# A nanobody against a bacterial MmcQ-like protein

The target is an MmcQ-like protein from bacteria, and the binder is a 123-residue nanobody.

Target sequence: MDFQQLRRYCLAKPGAIEDFPFGDDTHVIKVGGKMFALLTEKEQIPHISLKGEPEFSELLRAQYDAVKPGYHLNKRHWNTAEMDGSLPEEEVKGWIDLSYQLVVKGLKKAVRDELLM

Starting nanobody: QVQLQESGGGLVQAGGSLRLSCTASGRTSSIFVMGWFRQAPGKDREFVAAIYILLGITDNAGSVKGRFTISRDNAKNTVYLQMNSLKPEDTAVYYCAARLLVGDAASGRSLYWGQGTQVTVSS

The two are predicted to dock like this:
């Protein structure tokens, strides 16, 4: 997946919005005011940071060289995937979906229930 | 496409109970959340309850807390609304809704509604 494909997939999630709290080059994708994806591009290689359960995040880092602990993020919950062509596209989509769901689980009920509207 | 079919509505006396069902069919694998809304004559549609399929969590509106319980049958793509201690003010058309995590490929549509089922609570 290229940068725009990743960005579109993230923004297609219910209630997803894009924000730039760290400047124009860092795309923060939020649901209910909370980040579930962070997208950057270094030398035309996309990087996506995603939230996960700690055990699952550890398994991904062990399985894929392109997956590292989230830089400047809570390393127990955040991984950064380098989209260098080595990662299966359908698995990355699944990781985005899991990150989104984990963030939604932590939202206040009133905010979360707006996603059905 | 997803289609939602409600059932279980009817007439019941105050203090009674009803169980509503909503069965989803079609491309149901992306369903993220299912829930119930209701609309009384002359009023806006209001949230009643939701169940987040993969998260295993439920939410209820304050007005029905402790009286209504949402649940699901994993095998049947069906959610239930158990409605206990019914009051005349619970009289409404009850609508099932579903939101997909991945929208329909052709249209991008992710929100689906049932046709509604009437619940009438007599005093």
């Amino acid at each position: 997946m290229d940068f725009q494909q990743l960005r579109r997939y993230c923004l297609a999630k219910p209630g997803a919005i894009e924000d730039f709290p760290f400047g124009d080059d860092t795309h923060v994708i939020k649901v209910g005011g909370k980040m579930f994806a962070l997208l950057t591009e270094k030398e035309q290689i996309p990087h996506i940071s995603l939230k996960g359960e700690p055990e699952f995040s550890e398994l991904l880092r062990a399985q894929y060289d392109a997956v590292k602990p989230g830089y400047h993020l809570n390393k127990r919950h955040w991984n950064t995937a380098e989209m260098d062509g080595s990662l299966p596209e359908e698995e990355v989509k699944g990781w985005i979906d899991l990150s989104y769901q984990l963030v939604v689980k932590g939202l206040k009920k009133a905010v979360r229930d707006e996603l059905l509207m | 496409q997803v289609q939602l079919q409600e059932s279980g509505g009817g007439l019941v006396q105050a203090g009674g109970s009803l169980r509503l069902s909503c069965t989803a069919s079609g491309r149901t694998s992306s369903i993220f959340v299912m829930g119930w809304f209701r609309q009384a004559p002359g009023k806006d549609r209001e949230f009643v309850a939701a169940i987040y399929i993969l998260l295993g969590i439920t939410d209820n509106a304050g007005s029905v807390k402790g009286r209504f319980t949402i649940s699901r049958d994993n095998a049947k793509n069906t959610v239930y609304l158990q409605m206990n201690s019914l009051k005349p003010e619970d009289t409404a058309v009850y609508y099932c809704a579903a939101r997909l995590l991945v929208g329909d490929a052709a249209s991008g549509r992710s929100l689906y509604w049932g046709q509604g089922t009437q619940v009438t609570v007599s005093s």

The site combines a mostly helical stretch of the target, from D97 to the terminal M117, with a patch around K13 and P14. All three nanobody loops, CDR1, CDR2 and CDR3, reach it, as do framework residues F37 and F47. Numbering runs sequentially along each chain rather than following an antibody scheme.

All structures and outcomes here are computed predictions, and real binding may differ. Each design is made from, and compared with, the best so far, called the parent. Substitutions are always in the binder.

## The loops along the target's helical face

Q: Is L54E/D59Y/L101N, spanning CDR2 and CDR3, likely to strengthen binding?

A: No, it probably weakens it greatly, and no reliable pose emerges. In the parent, binder L54 touches target Q101, and binder D59 forms a salt bridge with target R112. Binder L101 lies against target K13, D97, Y100 and Q101. Losing a charge pair and two hydrophobic side chains together leaves the cause open.

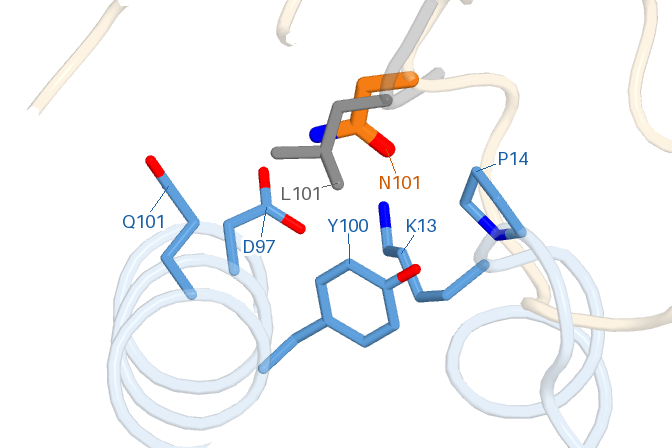
L101N is overlaid on the parent's pose near target K13, D97 and Y100, with the old side chain gray, the new one orange and target residues blue. Here and below, any dashes link polar atoms that lie close in one sampled model; a bond that most other predictions lack is treated as absent in the text.

Q: Is I57G/D59N/L101Y tolerated without loss of affinity?

A: No, predicted affinity falls sharply, and the binder's placement is uncertain. Glycine removes the CDR2 side chain resting on target R112, asparagine cannot keep the salt bridge, and tyrosine adds bulk at binder position 101. Any of these could contribute.

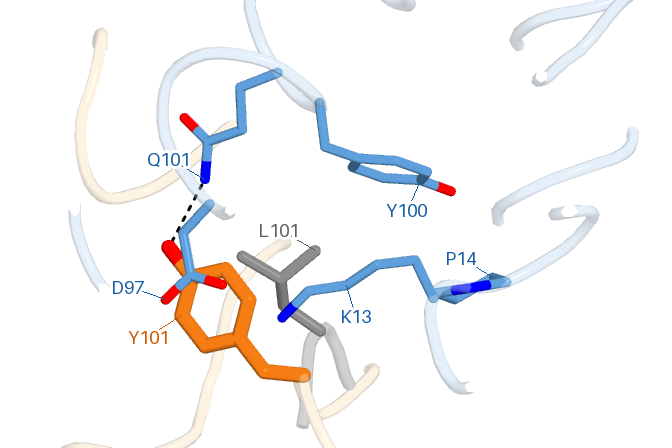
L101Y is shown with target K13, P14, D97, Y100 and Q101.

Q: What does F32E/L54F/L111N, one substitution per loop, do to the interaction?

A: It is predicted to loosen it severely, leaving no dependable pose. Binder F32 covers target Y100, Q101 and V104, a largely nonpolar surface that probably suits glutamate poorly. Binder L54 and L111, which meet target Q101 and L116 respectively, change too, so F32E cannot take sole blame.

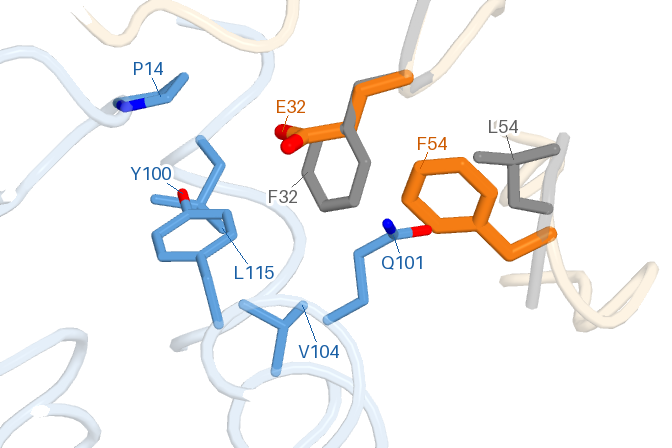
F32E/L54F is overlaid on the parent's pose near target Y100, Q101 and V104.

## CDR3 and its surroundings

Q: Is G103P, in CDR3, likely to strengthen binding?

A: Yes, likely. The glycine makes no lasting contact, whereas proline rests on target A12, and binder F32 now also reaches target L115. Proline restricts the backbone, so it may steady the loop while adding a small nonpolar contact. This design becomes the parent.

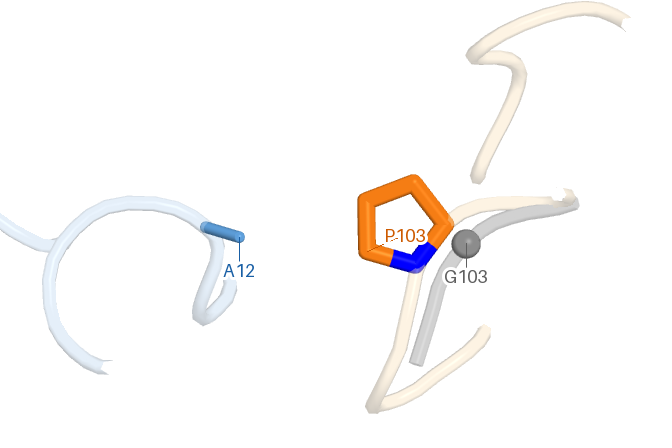
G103P is shown with target A12.

Q: Does affinity survive F32R/L55M/L101Y?

A: No, the model expects a heavy loss and finds no convincing pose. Arginine puts a charge where binder F32 meets target Y100, V104 and L115. Methionine replaces the CDR2 leucine against target Q101 and K105, and tyrosine again enlarges binder position 101. Their effects cannot be separated.

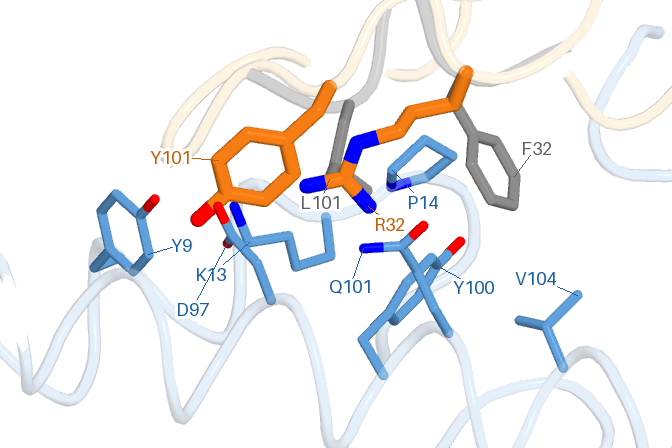
L101Y/F32R is overlaid on the parent's pose near target K13, D97, Y100 and V104.

Q: How does R99K, in CDR3, affect the interaction?

A: It is predicted to loosen it. Like arginine, lysine touches target P14 and hydrogen-bonds to the backbone of target L115. It also adds contacts with target L116 and M117, but binder Y52 loses its hydrogen bonds to target D113. Even a charge-preserving swap can apparently disturb another loop, though those lost bonds may not be the cause.

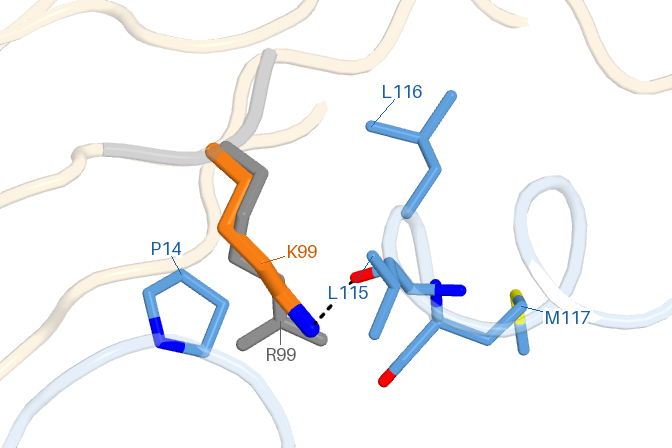
R99K is shown with target P14, L115, L116 and M117.

Q: Is L111Q, at the end of CDR3, likely to strengthen binding?

A: No, it is probably neutral. In this parent, leucine only grazes target L116 and M117. Glutamine hydrogen-bonds to their backbone, and binder R99 gains contact with target L116. The new bonds may merely replace bonds to water. The parent stays.

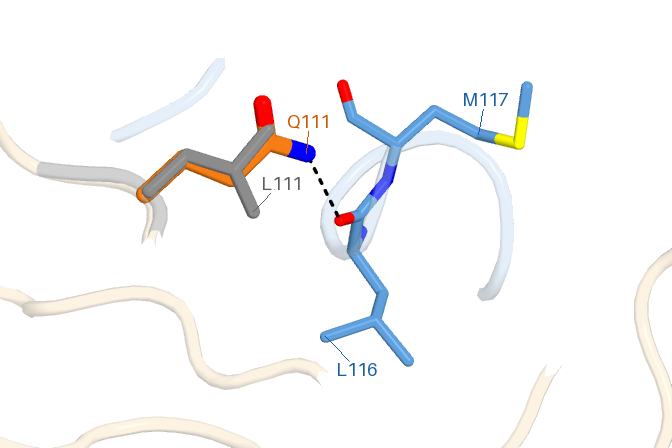
L111Q is shown with target L116 and M117.

## CDR2 and the neighbouring loops

Q: Is Y52F/L55I/G56D, all in CDR2, tolerated without loss of affinity?

A: Yes, and predicted affinity even improves. Binder F52 gives up tyrosine's hydrogen bonds to target R112 and D113, but stays against R112 and reaches target V104. Binder I55 adds that same valine to its contacts with target Q101 and K105, while binder D56 has no persistent partner. Better nonpolar coverage may explain the gain, though no substitution is isolated. All three carry forward.

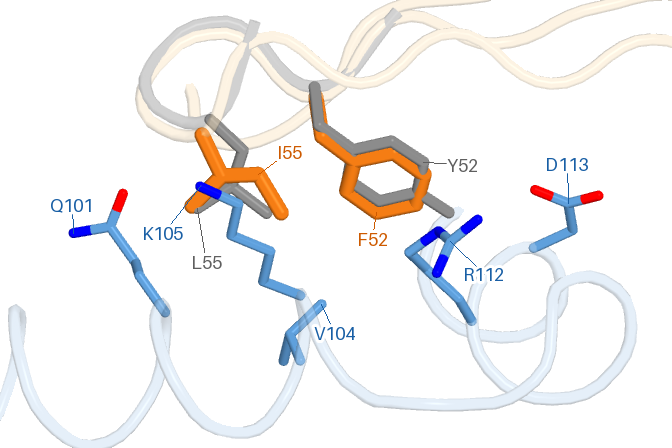
Y52F/L55I is shown with target Q101, V104, K105, R112 and D113.

Q: What does L54F/R99W/L101M do to the interaction?

A: It is expected to loosen it greatly. Binder F54 and M101 largely keep the old contacts. Binder W99, however, lies on target L116, losing arginine's contact with target P14 and its hydrogen bonds to the target backbone. Binder F32 also leaves target V104 and L115, suggesting that the bulky ring may shift the fit.

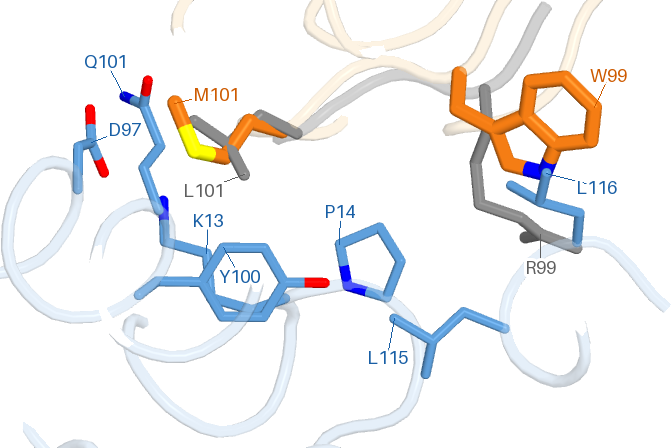
L101M/R99W is shown with target K13, P14, Y100, L115 and L116.

Q: Is M34L/I57D/R99Y likely to strengthen binding?

A: No, it probably weakens it drastically, and no trustworthy pose results. Binder M34, in CDR1, only brushes target L116. Aspartate at binder position 57 might seem suited to target K105 and R112, but it sacrifices isoleucine's packing against them. Tyrosine also removes the charge at binder position 99, so the cause is unresolved.

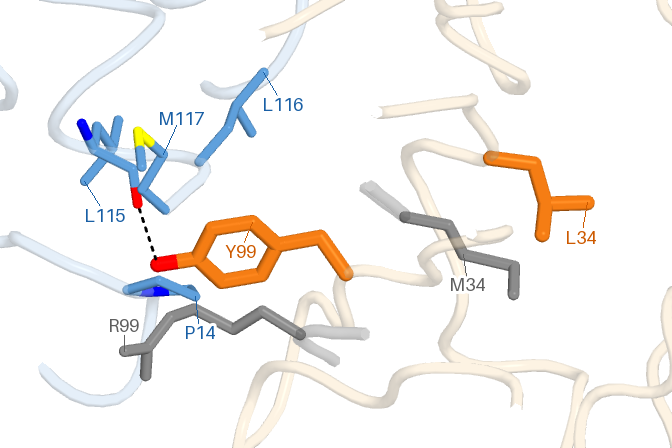
R99Y/M34L is shown with target P14, L115, L116 and M117.

Q: Can the binder take V33M/I57E/L101D without losing affinity?

A: No, modelled affinity drops steeply, with no settled pose. Methionine lengthens the CDR1 side chain against target L116, and two acids replace hydrophobic binder residues. Aspartate at binder position 101 could be repelled by target D97, although that is only one possible cause.

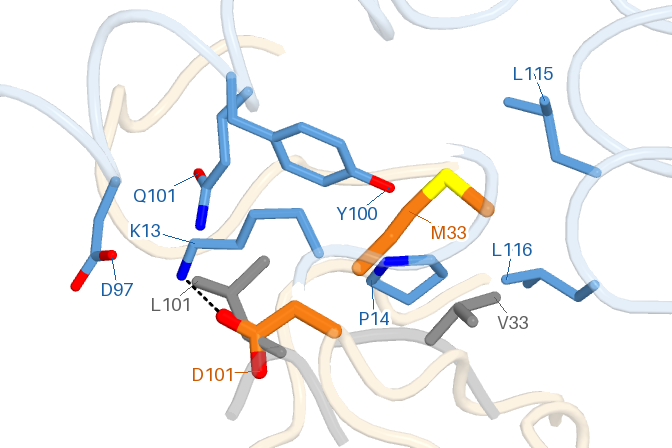
L101D/V33M is shown with target K13, D97, Y100 and L116.

Q: What happens to the interaction with I57L/D59R/P103Y?

A: It is predicted to loosen markedly, and the pose becomes unreliable. Binder D59 sits near target D113, but also near target K109 and R112, so reversing its charge plausibly trades one repulsion for two. The design also reshapes binder position 57 and removes the proline on target A12.

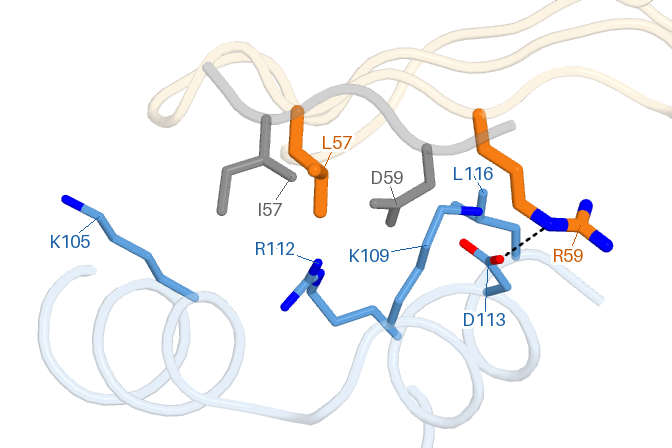
D59R/I57L is shown with target K105, K109, R112 and D113.

Q: Is F52Y/I55V/L101N likely to strengthen binding?

A: No, it probably weakens it a great deal. Binder Y52 regains a hydrogen bond to the backbone of target R112, but the shorter binder V55 misses target V104. Binder N101 hydrogen-bonds to target Q101 while losing leucine's contacts with target K13 and Y100. The polar gains seem unable to offset the lost packing.

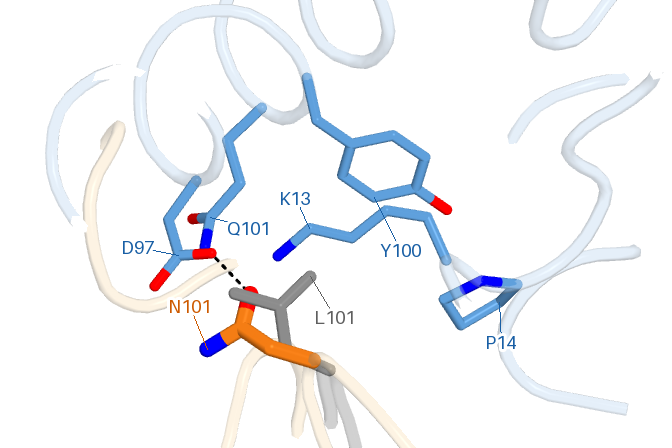
L101N is shown with target K13, P14, D97, Y100 and Q101.

## Around the target's C-terminus and helical face

Q: Is L54E/R99K/L111Q tolerated without loss of affinity?

A: Yes, and affinity is predicted to rise. Binder E54 retreats to a glancing contact with target Q101. Binder K99 touches target P14 and L116 and keeps the hydrogen bond to the backbone of target L115, while binder Q111 bonds to that of L116. Alone in an earlier parent, R99K fared worse and L111Q was neutral, so context or L54E may matter; the contacts do not settle it. This becomes the parent.

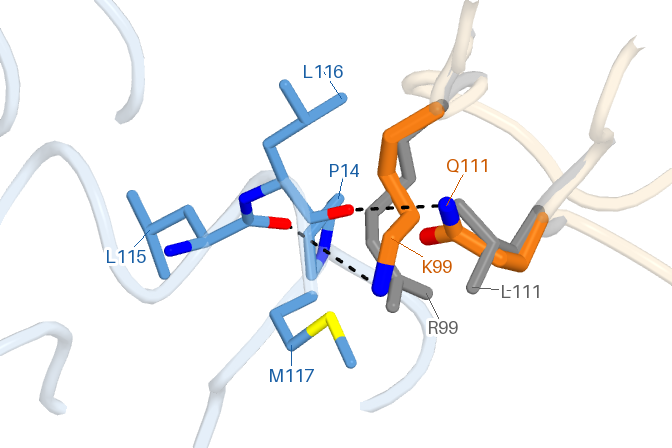
R99K/L111Q is shown with target P14, L115, L116 and M117.

Q: What does K99R/V102Q/Q111N, all in CDR3, do to the interaction?

A: Nothing notable; it is predicted to hold. Arginine retains target P14 and the hydrogen bond to target L115. Where valine hardly touches, binder Q102 meets target Y9 and hydrogen-bonds to target K13, but the shorter binder N111 loses its bond to target L116. Gains and losses may cancel, and the parent stays.

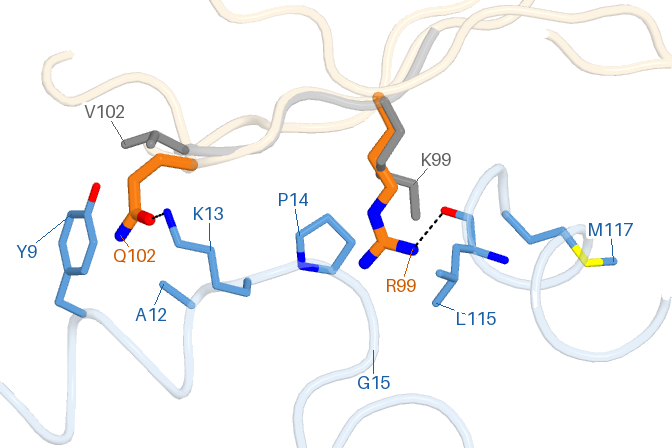
K99R/V102Q is shown with target Y9, K13, P14, L115 and M117.

Q: Is I55L likely to strengthen binding?

A: No, it is probably neutral. Both side chains lie against target Q101, V104 and K105, so this CDR2 position seems to accept either shape. This also suggests that L55I contributed little to the earlier CDR2 gain. Isoleucine stays.

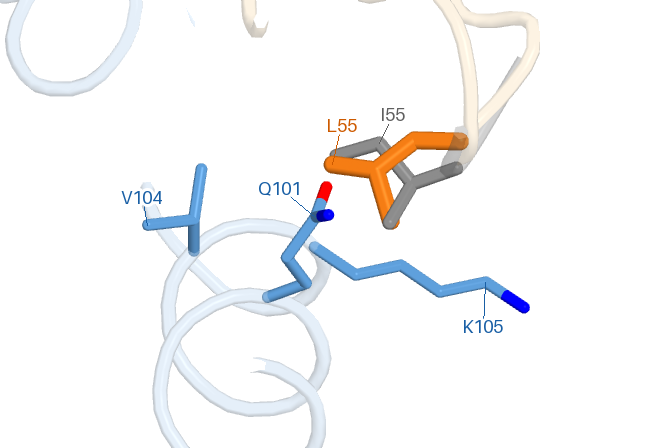
I55L is shown with target Q101, V104 and K105.

Q: Is K99Y tolerated without loss of affinity?

A: No, much of the predicted affinity is lost. Tyrosine touches and hydrogen-bonds to target L116, but abandons target P14 and the L115 backbone. Binder F32 loses target Q101, V104 and L115. This single substitution echoes the tryptophan design, suggesting that a ring here pushes the binder out of position.

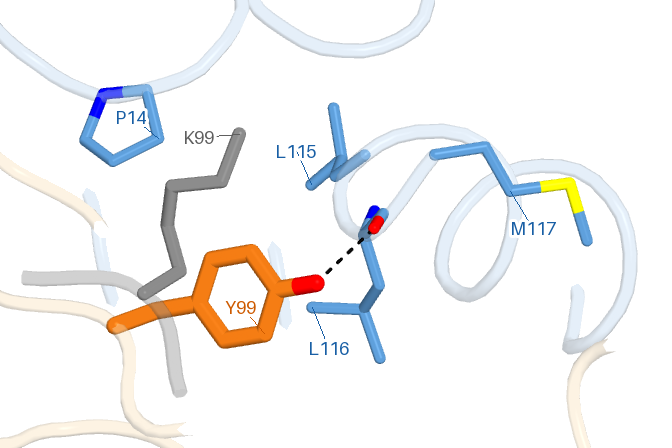
K99Y is shown with target P14, L115, L116 and M117.

## What the target wants

The best design carries Y52F/L54E/L55I/G56D/R99K/G103P/L111Q. It has a confidently modelled interface and is predicted to bind far better than the start.

Final nanobody: QVQLQESGGGLVQAGGSLRLSCTASGRTSSIFVMGWFRQAPGKDREFVAAIFIEIDITDNAGSVKGRFTISRDNAKNTVYLQMNSLKPEDTAVYYCAAKLLVPDAASGRSQYWGQGTQVTVSS

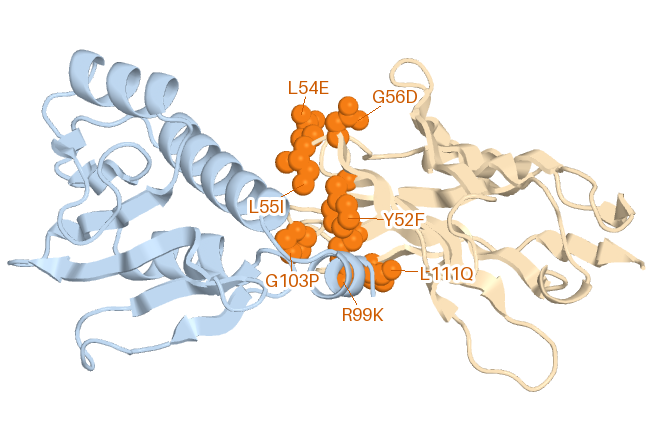
The final complex shows the target in pale blue, the binder in pale orange and side chains that differ from the start as orange spheres.

The predictions favor nonpolar coverage of the target's helical face: binder F32 on target Y100, V104 and L115, with binder F52 and isoleucine or leucine at 55 around target V104. Binder V33, F37 and A97 surround target L116, and proline at binder position 103 suits target A12.

Binder position 99 favors a slender, positive side chain, lysine or arginine depending on context, that reaches target P14 and the L115 backbone. Aromatic rings there are best avoided. Binder positions 54, 102 and 111 can accept polar residues, though extra hydrogen bonds alone promise no gain.

The predictions also favor keeping binder L101 against target K13 and Y100, and binder I57 and D59 against target R112. Every design replacing these or F32 fares far worse, although always alongside other substitutions, so their individual importance remains an inference.